The binder covers a mostly strand-built surface of an ASCH/PUA domain-containing protein from Bacillales, where exposed backbone and charged side chains lie beside small hydrophobic patches and adjoining loops.

The target sequence is: MSNQKHELKILPEYFQAVWDRTKTFEIRKNDRSFSVGDTLVLKEWTASEGYTGSAIVLNVTYLFDDLAFLKEGYVILGLSDYISREGLGDEN

The starting binder, an antibody Fv, is: VH: QVQLKESGPGLVAPSQSLSITCTVSGFSLTSYKVHWVRQPPGKGLEWLGVIWLRGKTYYNSALMSRLSINRDNSKSQVFLKLNSLQTDDTAIYYCARGSDDVPFFFAYWGQGTLVTVSA VL: DIQMTQSPASLSASVGETVTITCRASENIRQSLAWYQHKQGKSPQLLVYNAVFLAEGVPSRFSGSGSGTQFSLKINSLQPEDFGSYYCQHSEDGTTTFGGGTKLEIK

Predicted structure:
């Protein structure tokens, strides 16, 4: 069974929402061959300053790719709760 | 290729200050956290502190009154300073870093430098 | 204030045996735990990260398990080069805690 690890950039607004569990999904171009059970390393990042050092590690629990709702080549990844994470506390 | 190398004074008297330099290569200090860890003789690993990508530092609460971590990004150097040395500060001192897919744990370590605190 | 309690403190075993080292966290840490090997005269080596993932280049006879507060490192078919000390480690929000260590001695 594939259990690949994927490092992904995530903008601070979405990073905080995933951290707080108000966002439990990601919409991504499926250029990595995502599968249920894969591990994602979501790294907070901005175009102006690069990585912040904060990250969330979690698993893909669901993969939705229905072309009736999504542009071709895109998927929605359902996310587990975090398995590990690190951030700068309330300053994020 | 990622490398870290510690250099320190070897022997230091009690009540003095310890300064150790971690020289890094193969990466920028603005892109990765660097941690400090020590091991006293016959004892386990003890985390000392970390400097984050943008310069924020965190310290082991037991040592934070005596400890500071600074860096010079242009020289690829991280500095550890420990004041008011005691003989139980004798240890091998390491600097360490995570990897891209293992960001929270120490995939890369320096070789370590022994510091002996003795009169 | 998360405490990491590692057991046993020391362990003797013969080549070819299977050994298990445990680590208990004082609070739920999910999978935010790593295992290291530290041989005398060498730098520590990461063996397992996020409780269950084997680090690059580590022999498959090493495996990690656990989540929450109870974690184990298992070494199957112990080899002479496996003697040394083993440490668990938790990292969270800019702080890091190591367990007290387990010294593994080969008979």
């Amino acid at each position: 069974m594939s259990n690949q690890k994927h490092e992904l950039k995530i903008l601070p607004e979405y990073f905080q929402a995933v951290w707080d569990r108000t966002k439990t999904f990601e919409i991504r171009k499926n250029d990595r061959s995502f599968s249920v059970g894969d591990t994602l390393v979501l790294k907070e990042w901005t175009a102006s300053e690069g990585y912040t050092g904060s990250a969330i590690v979690l698993n893909v629990t669901y993969l939705f790719d229905d072309l009736a709702f999504l542009k071709e080549g895109y998927v929605i990844l359902g996310l587990s709760d975090y398995i590990s994470r690190e951030g700068l506390g309330d300053e994020n | 290729q990622v490398q870290l190398k510690e250099s320190g004074p070897g022997l230091v008297a009690p009540s003095q200050s310890l300064s150790i330099t971690c020289t890094v290569s193969g990466f920028s200090l603005t892109s990765y956290k660097v941690h400090w860890v020590r091991q006293p003789p016959g004892k386990g690993l003890e985390w000392l502190g970390v400097i984050w990508l943008r310069g924020k530092t965190y310290y082991n609460s037991a040592l934070m009154s005596r400890l500071s971590i600074n860096r010079d990004n242009s020289k690829s150097q991280v500095f550890l300073k420990l004041n008011s040395l005691q003989t139980d500060d004798t240890a091998i001192y390491y600097c360490a870093r995570g990897s891209d897919d293992v960001p929270f744990f120490f995939a890369y370590w320096g070789q370590g430098t022994l510091v002996t605190v003795s009169a | 204030d998360i405490q990491m309690t590692q057991s046993p403190a020391s362990l003797s075993a013969s080549v070819g045996e299977t050994v298990t080292i445990t680590c208990r966290a004082s609070e739920n840490i999910r999978q935010s735990l790593a295992w290291y090997q530290h041989k005398q005269g060498k730098s520590p080596q990461l063996l397992v990260y996020n409780a269950v993932f084997l680090a690059e280049g580590v022999p498959s006879r090493f495996s990690g398990s656990g989540s929450g507060t109870q974690f184990s490192l298992k070494i199957n078919s112990l080899q002479p080069e496996d003697f040394g000390s083993y440490y668990c480690q938790h990292s969270e929000d800019g702080t890091t805690t190591f367990g007290g260590g387990t010294k593994l001695e080969i008979k």

Each chain is numbered sequentially. Binder residues are marked heavy or light, and all others belong to the target. Every structure here is modeled, and every verdict on binding is a prediction, not a measurement. Each design is compared with the parent sequence, the best so far.

Before heavy K33Y and W52T with light S32V and Y49W go on an order sheet, do they hurt binding? Yes, predicted binding suffers greatly. In the parent sequence, heavy K33 forms a salt bridge with target E86, and heavy W52 rests against G53, E86, G87 and L88. Light S32 shares a backbone hydrogen bond with I83, and light Y49 lies against K5. The variant cannot be placed reliably, and no single substitution can be blamed.

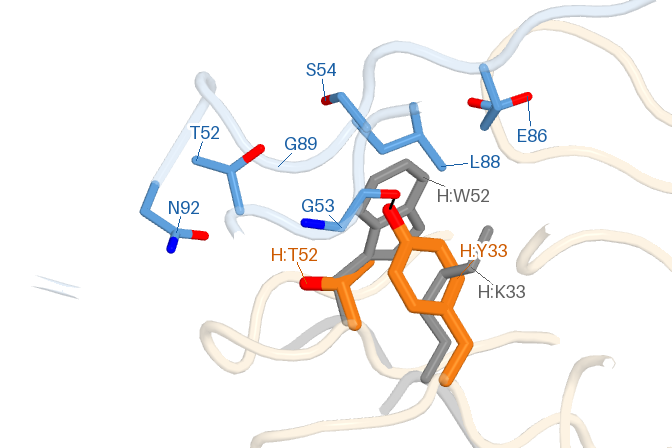
Heavy W52T and K33Y are shown near target G53, E86 and L88, with old side chains gray, new ones orange and target residues blue. Each close-up shows one of several predicted models, with close polar atoms joined by dashes; some don't hold up in repeat predictions, and the text doesn't count them.

Would heavy W52P, R54Y, Y58R and D100G make a stronger or a weaker candidate? Much weaker, the prediction suggests. Proline gives up the tryptophan's packing, heavy R58 loses the tyrosine's contact with target L88, and the salt bridges from heavy R54 to E49 and heavy D100 to K43 disappear. The backbone hydrogen bond to K43 survives, but the losses probably add up.

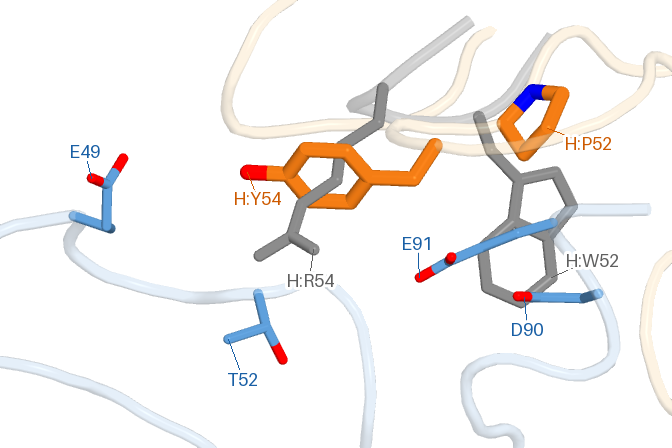
Heavy R54Y and W52P appear near target E49, T52, D90 and E91, with the old binder laid onto the new pose.

Is the heavy S99H variant predicted to be the better binder? No, it is comparable, and is not kept. The serine has no lasting contact, and histidine only grazes target K5. Heavy D101 gains a salt bridge to K5 but approaches the like-charged E7, while light Y49 and light S91 lose their contacts. These shifts may cancel.

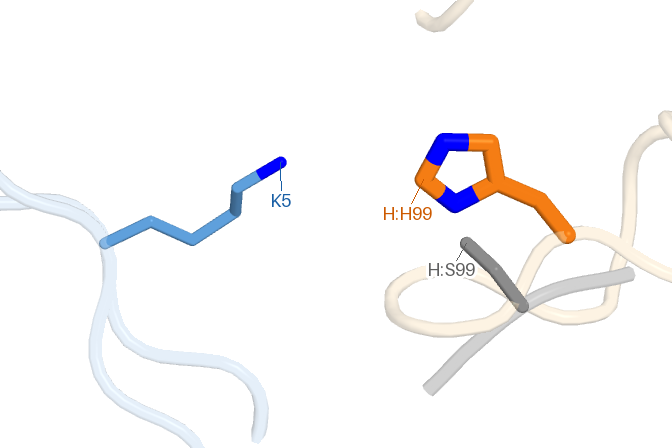
Heavy S99H is shown beside target K5.

How does light S32E change binding? It sharply erodes predicted binding. Glutamate still touches target S84 and gains a hydrogen bond to the R85 backbone, but the backbone pairing with I83 is lost. A long side chain may keep this loop from settling against the target strand.

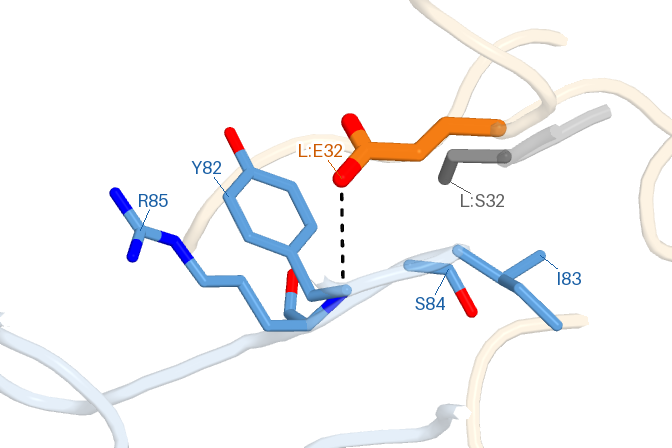
Light S32E is shown with target Y82 through R85.

Would heavy W52N, L53N and D100R with light S32F compromise the binder's hold? Yes, the predicted hold is far weaker. The substitutions remove hydrophobic side chains that cover target Y51 through G53 and E86 through L88, put a positive charge where K43 had an acidic partner, and add bulk beside I83. Any could matter, but no dependable pose emerges to show which.

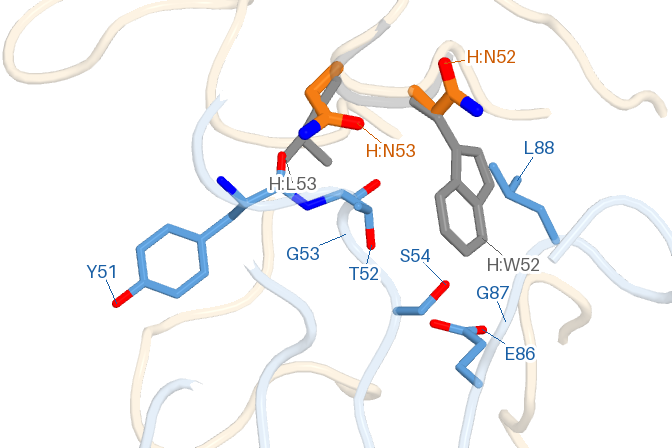
Heavy W52N and L53N appear near target Y51, G53 and L88, with the variant laid onto the earlier design's pose.

Do heavy R54N and light S32W hurt binding? Yes, predicted binding suffers badly. Asparagine cannot replace the arginine's salt bridge with target E49, and tryptophan may crowd I83 and S84. Both reasons are inferred from the parent sequence, since the variant's placement is uncertain.

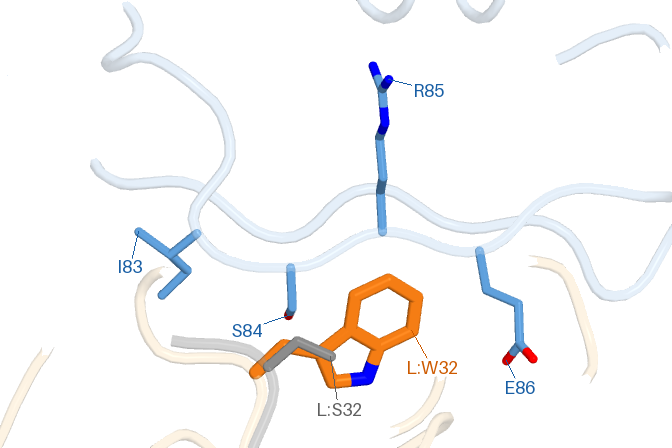
Light S32W is shown with target I83 through E86.

Would heavy L53F, R54W and Y58W with light N50D be a stronger or a weaker candidate? Far weaker, by prediction. Larger aromatics replace residues that fit against target Y51, T52 and L88, the positive partner of E49 goes, and the hydrogen-bond partner of S84 becomes acidic. Without a trustworthy pose, the cause stays open.

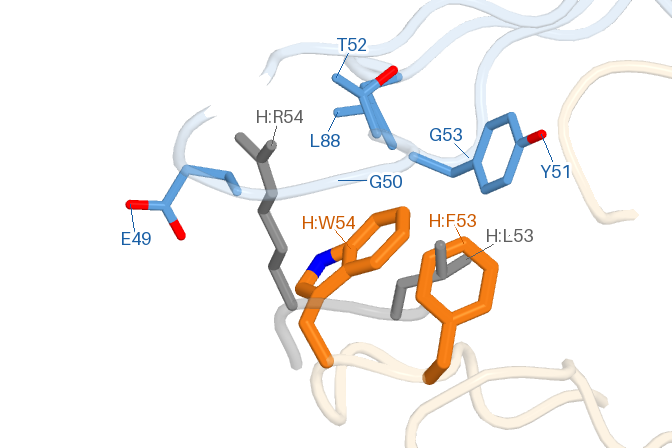
Heavy R54W and L53F are shown near target E49 through G53 and L88.

Is light F53L predicted to give the better binder? No, it is predicted worse. Phenylalanine brushes target N3, T39 and I83, whereas leucine brushes only K5, and heavy K56 slips off L88. Such faint contacts do not clearly explain the decline.

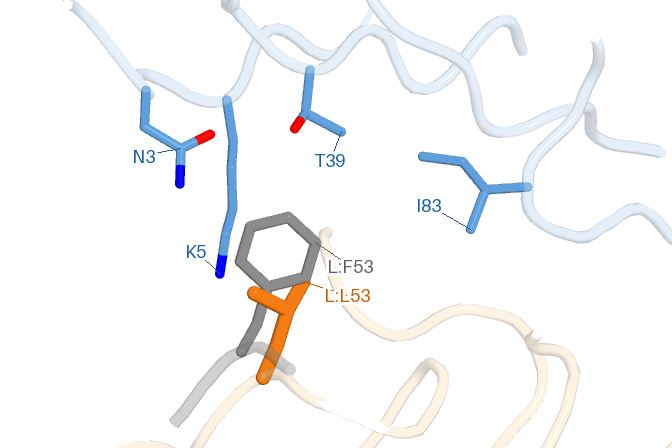
Light F53L is shown among target N3, K5, T39 and I83.

What does heavy K33D do to binding? It erodes predicted binding. Lysine pairs with target E86, while the shorter, negative aspartate finds no steady partner. This lone substitution suggests that a positive charge facing E86 is useful.

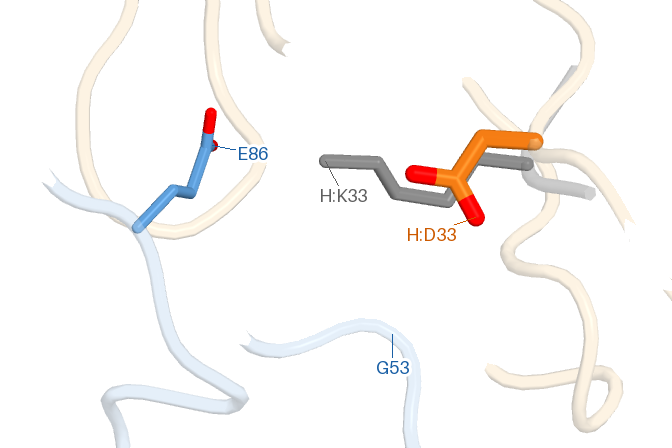
Heavy K33D is shown with target G53 and E86.

Would heavy F104R loosen the binder's hold? Yes, a severe loss is predicted. Phenylalanine sits against target A55, V57 and S84 through E86. Arginine probably suits this partly hydrophobic patch poorly, especially beside the positive R85, though the variant has no reliable pose to confirm it.

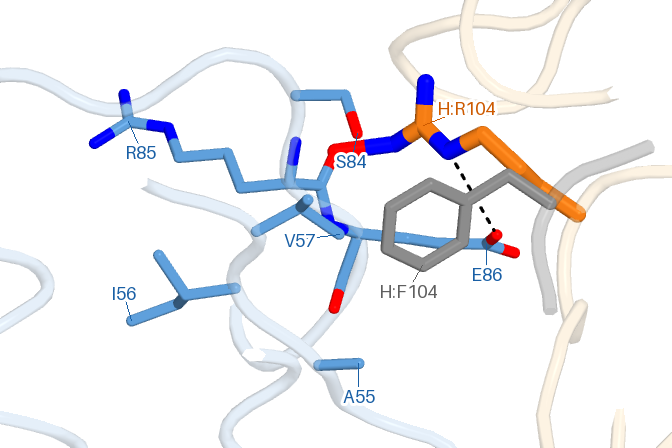
Heavy F104R is shown near target A55, V57 and S84 through E86.

Do heavy L53N and D101A hurt binding? No, they are predicted to help, and both enter the parent sequence. Leucine only packs against target Y51 through G53, whereas asparagine hydrogen-bonds to the Y51 backbone and still touches T52. Heavy D101 merely skims K5 and V41; alanine makes a backbone hydrogen bond to E7 and removes a negative charge near it. Either substitution, or both, may supply the gain.

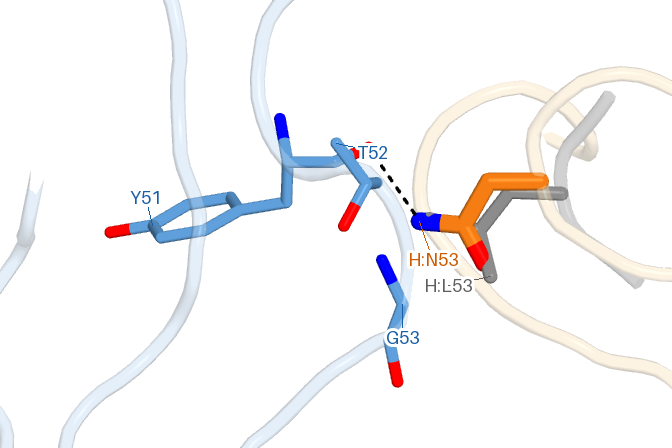
Heavy L53N is shown beside target Y51, T52 and G53.

Would heavy K56H with light R30K be a stronger or a weaker candidate? Neither; it is predicted to be about equivalent and is not kept. Histidine settles more closely against target L88. Light K30 retains the salt bridge to D81 but loses the arginine's hydrogen bond to the Y82 backbone, perhaps an even trade.

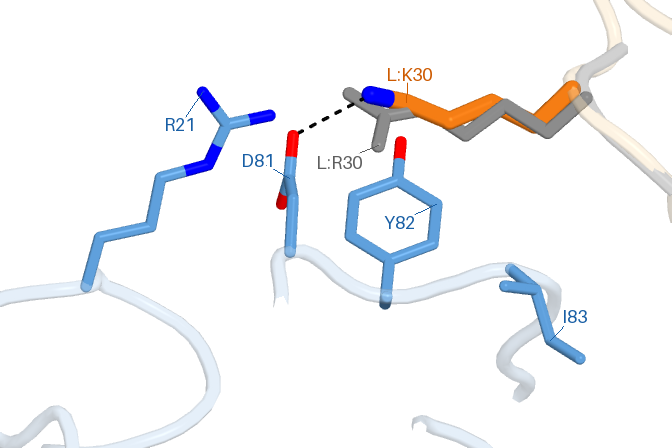
Light R30K is shown with target R21, D81, Y82 and I83.

Is heavy W52L predicted to make the better binder? No, it is far worse. Tryptophan spans target G53, E86, G87 and L88, but leucine reaches only L88. Hydrophobicity alone seems insufficient where a broad ring bridges two stretches of the target.

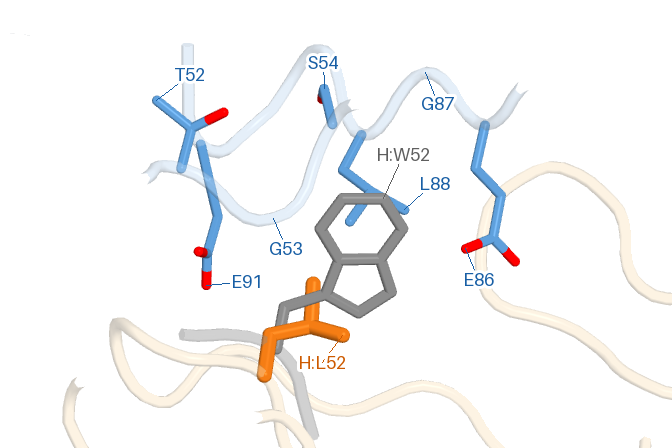
Heavy W52L is shown near target G53 and E86 through L88.

How do heavy N53R and light I29F change binding? They greatly weaken predicted binding. Arginine trades the hydrogen bond to the target Y51 backbone for one to the T52 backbone and a salt bridge with E49. Meanwhile, heavy W52 loses its packing against G53, and heavy R54 its packing against E49, so the new bonds may come at the neighbors' expense. Light position 29 only grazes I83 either way, although its added bulk could also contribute.

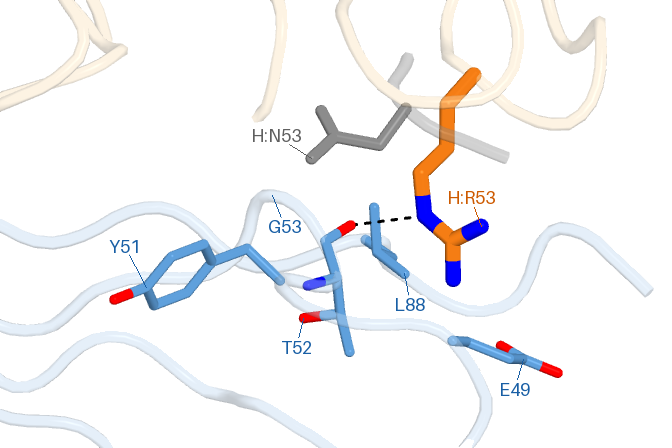
Heavy N53R is shown near target E49, Y51, T52 and G53.

Would heavy T57K, D100S and F104L with light T95I compromise the hold? Unlikely; it is predicted to tighten, and all four join the parent sequence. Heavy S100 gives up the salt bridge to target K43 but hydrogen-bonds to both K43 and E7, plausibly relieving the aspartate's repulsion with E7. Heavy L104 stays against S84 through E86 while leaving A55 and V57. Neither heavy K57 nor light I95 makes steady contact, and heavy R54 gains a hydrogen bond to T46. The credit cannot be assigned to one substitution.

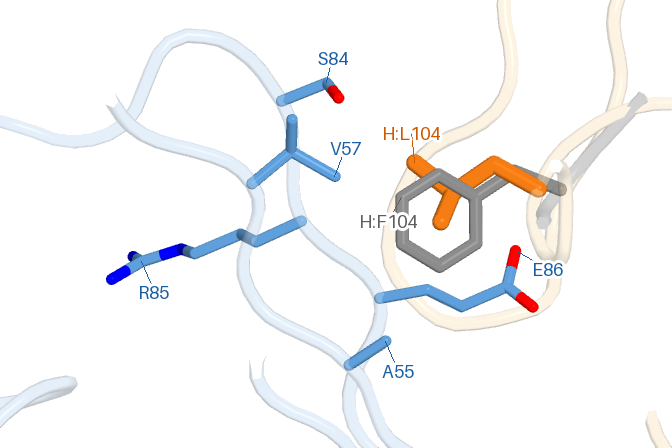
Heavy F104L is shown with target A55, V57 and S84 through E86.

Does light S32G hurt binding? No, it improves predicted binding and is carried forward. Glycine only lightly touches target I83 and S84, without the serine's backbone hydrogen bond, so the contacts do not explain the gain. Its small size or flexibility may let the loop sit with less strain.

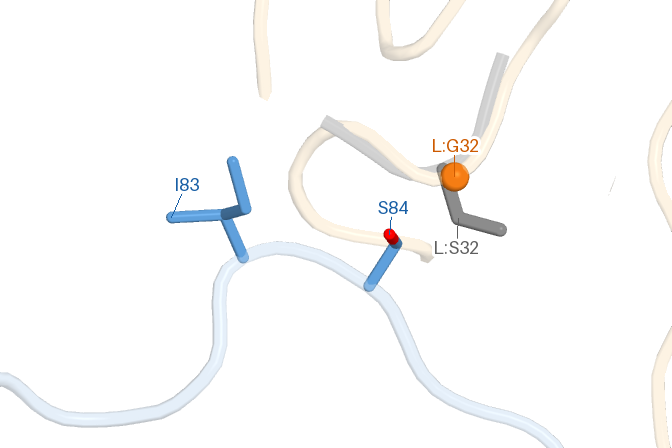
Light S32G is shown beside target I83 and S84.

Would heavy S100A with light Y49F be a stronger or a weaker candidate? Weaker, the prediction suggests. Alanine keeps the backbone hydrogen bond to target K43 but loses the side-chain bonds to E7 and K43, while light F49 still rests on K5. The serine hydroxyl looks the costlier loss, though the substitutions are not tested separately.

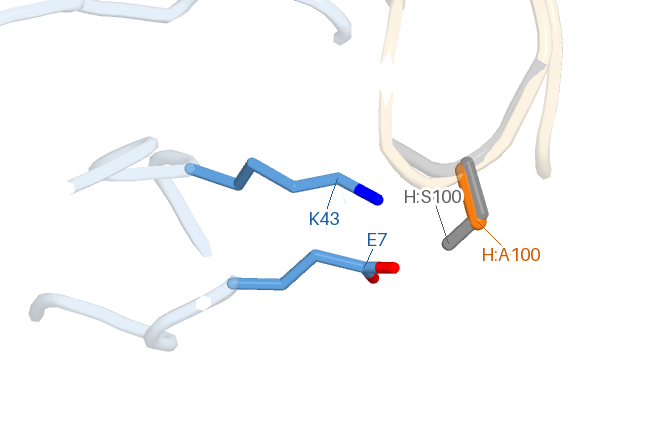
Heavy S100A is shown with target E7 and K43.

Is light G32E predicted to give the better binder? No, it is far worse. Where glycine hardly touches the target, glutamate again presses against S84 and hydrogen-bonds to the R85 backbone. The same result in two backgrounds suggests that its size or charge outweighs the added contact.

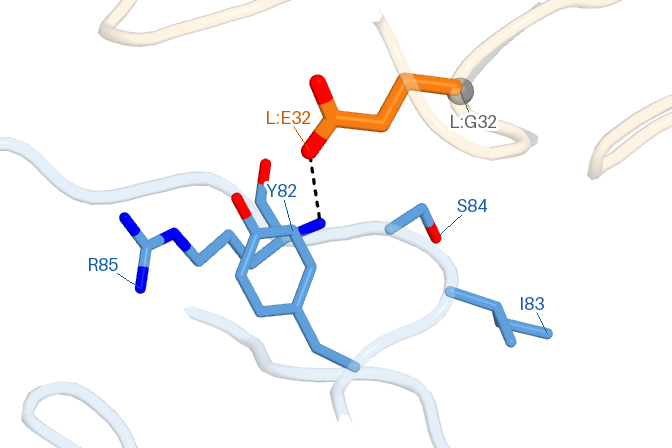
Light G32E is shown with target Y82 through R85.

The best design overall carries heavy L53N, T57K, D100S, D101A and F104L with light S32G and T95I. It is predicted to bind far better than the start, and its interface is modeled with confidence.

Its sequence is: VH: QVQLKESGPGLVAPSQSLSITCTVSGFSLTSYKVHWVRQPPGKGLEWLGVIWNRGKKYYNSALMSRLSINRDNSKSQVFLKLNSLQTDDTAIYYCARGSSAVPLFFAYWGQGTLVTVSA VL: DIQMTQSPASLSASVGETVTITCRASENIRQGLAWYQHKQGKSPQLLVYNAVFLAEGVPSRFSGSGSGTQFSLKINSLQPEDFGSYYCQHSEDGITTFGGGTKLEIK

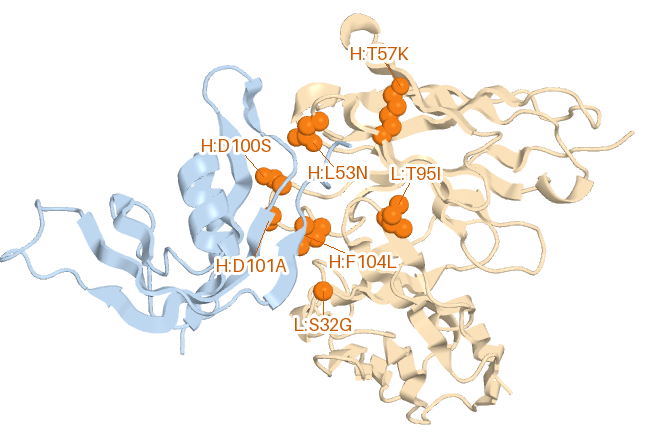
The whole final complex is shown with the target pale blue, the binder pale orange and side chains that differ from the start as orange spheres.

Against this target, the predictions favor a broad aromatic at heavy 52 across G53 and E86 through L88, and a hydrophobic leucine or phenylalanine at heavy 104. They favor positive side chains at heavy 33, heavy 54 and light 30, facing target E86, E49 and D81 respectively. Neutral hydrogen-bonding residues seem to suit heavy 53 and heavy 100, with alanine at heavy 101, although that evidence comes from combined substitutions. Light Q31 and light N50 hold target I83 and S84, and beside them light 32 does best as glycine. The predictions disfavor larger residues at light 32, a smaller one at heavy 52, an acid at heavy 33 and arginine at heavy 104.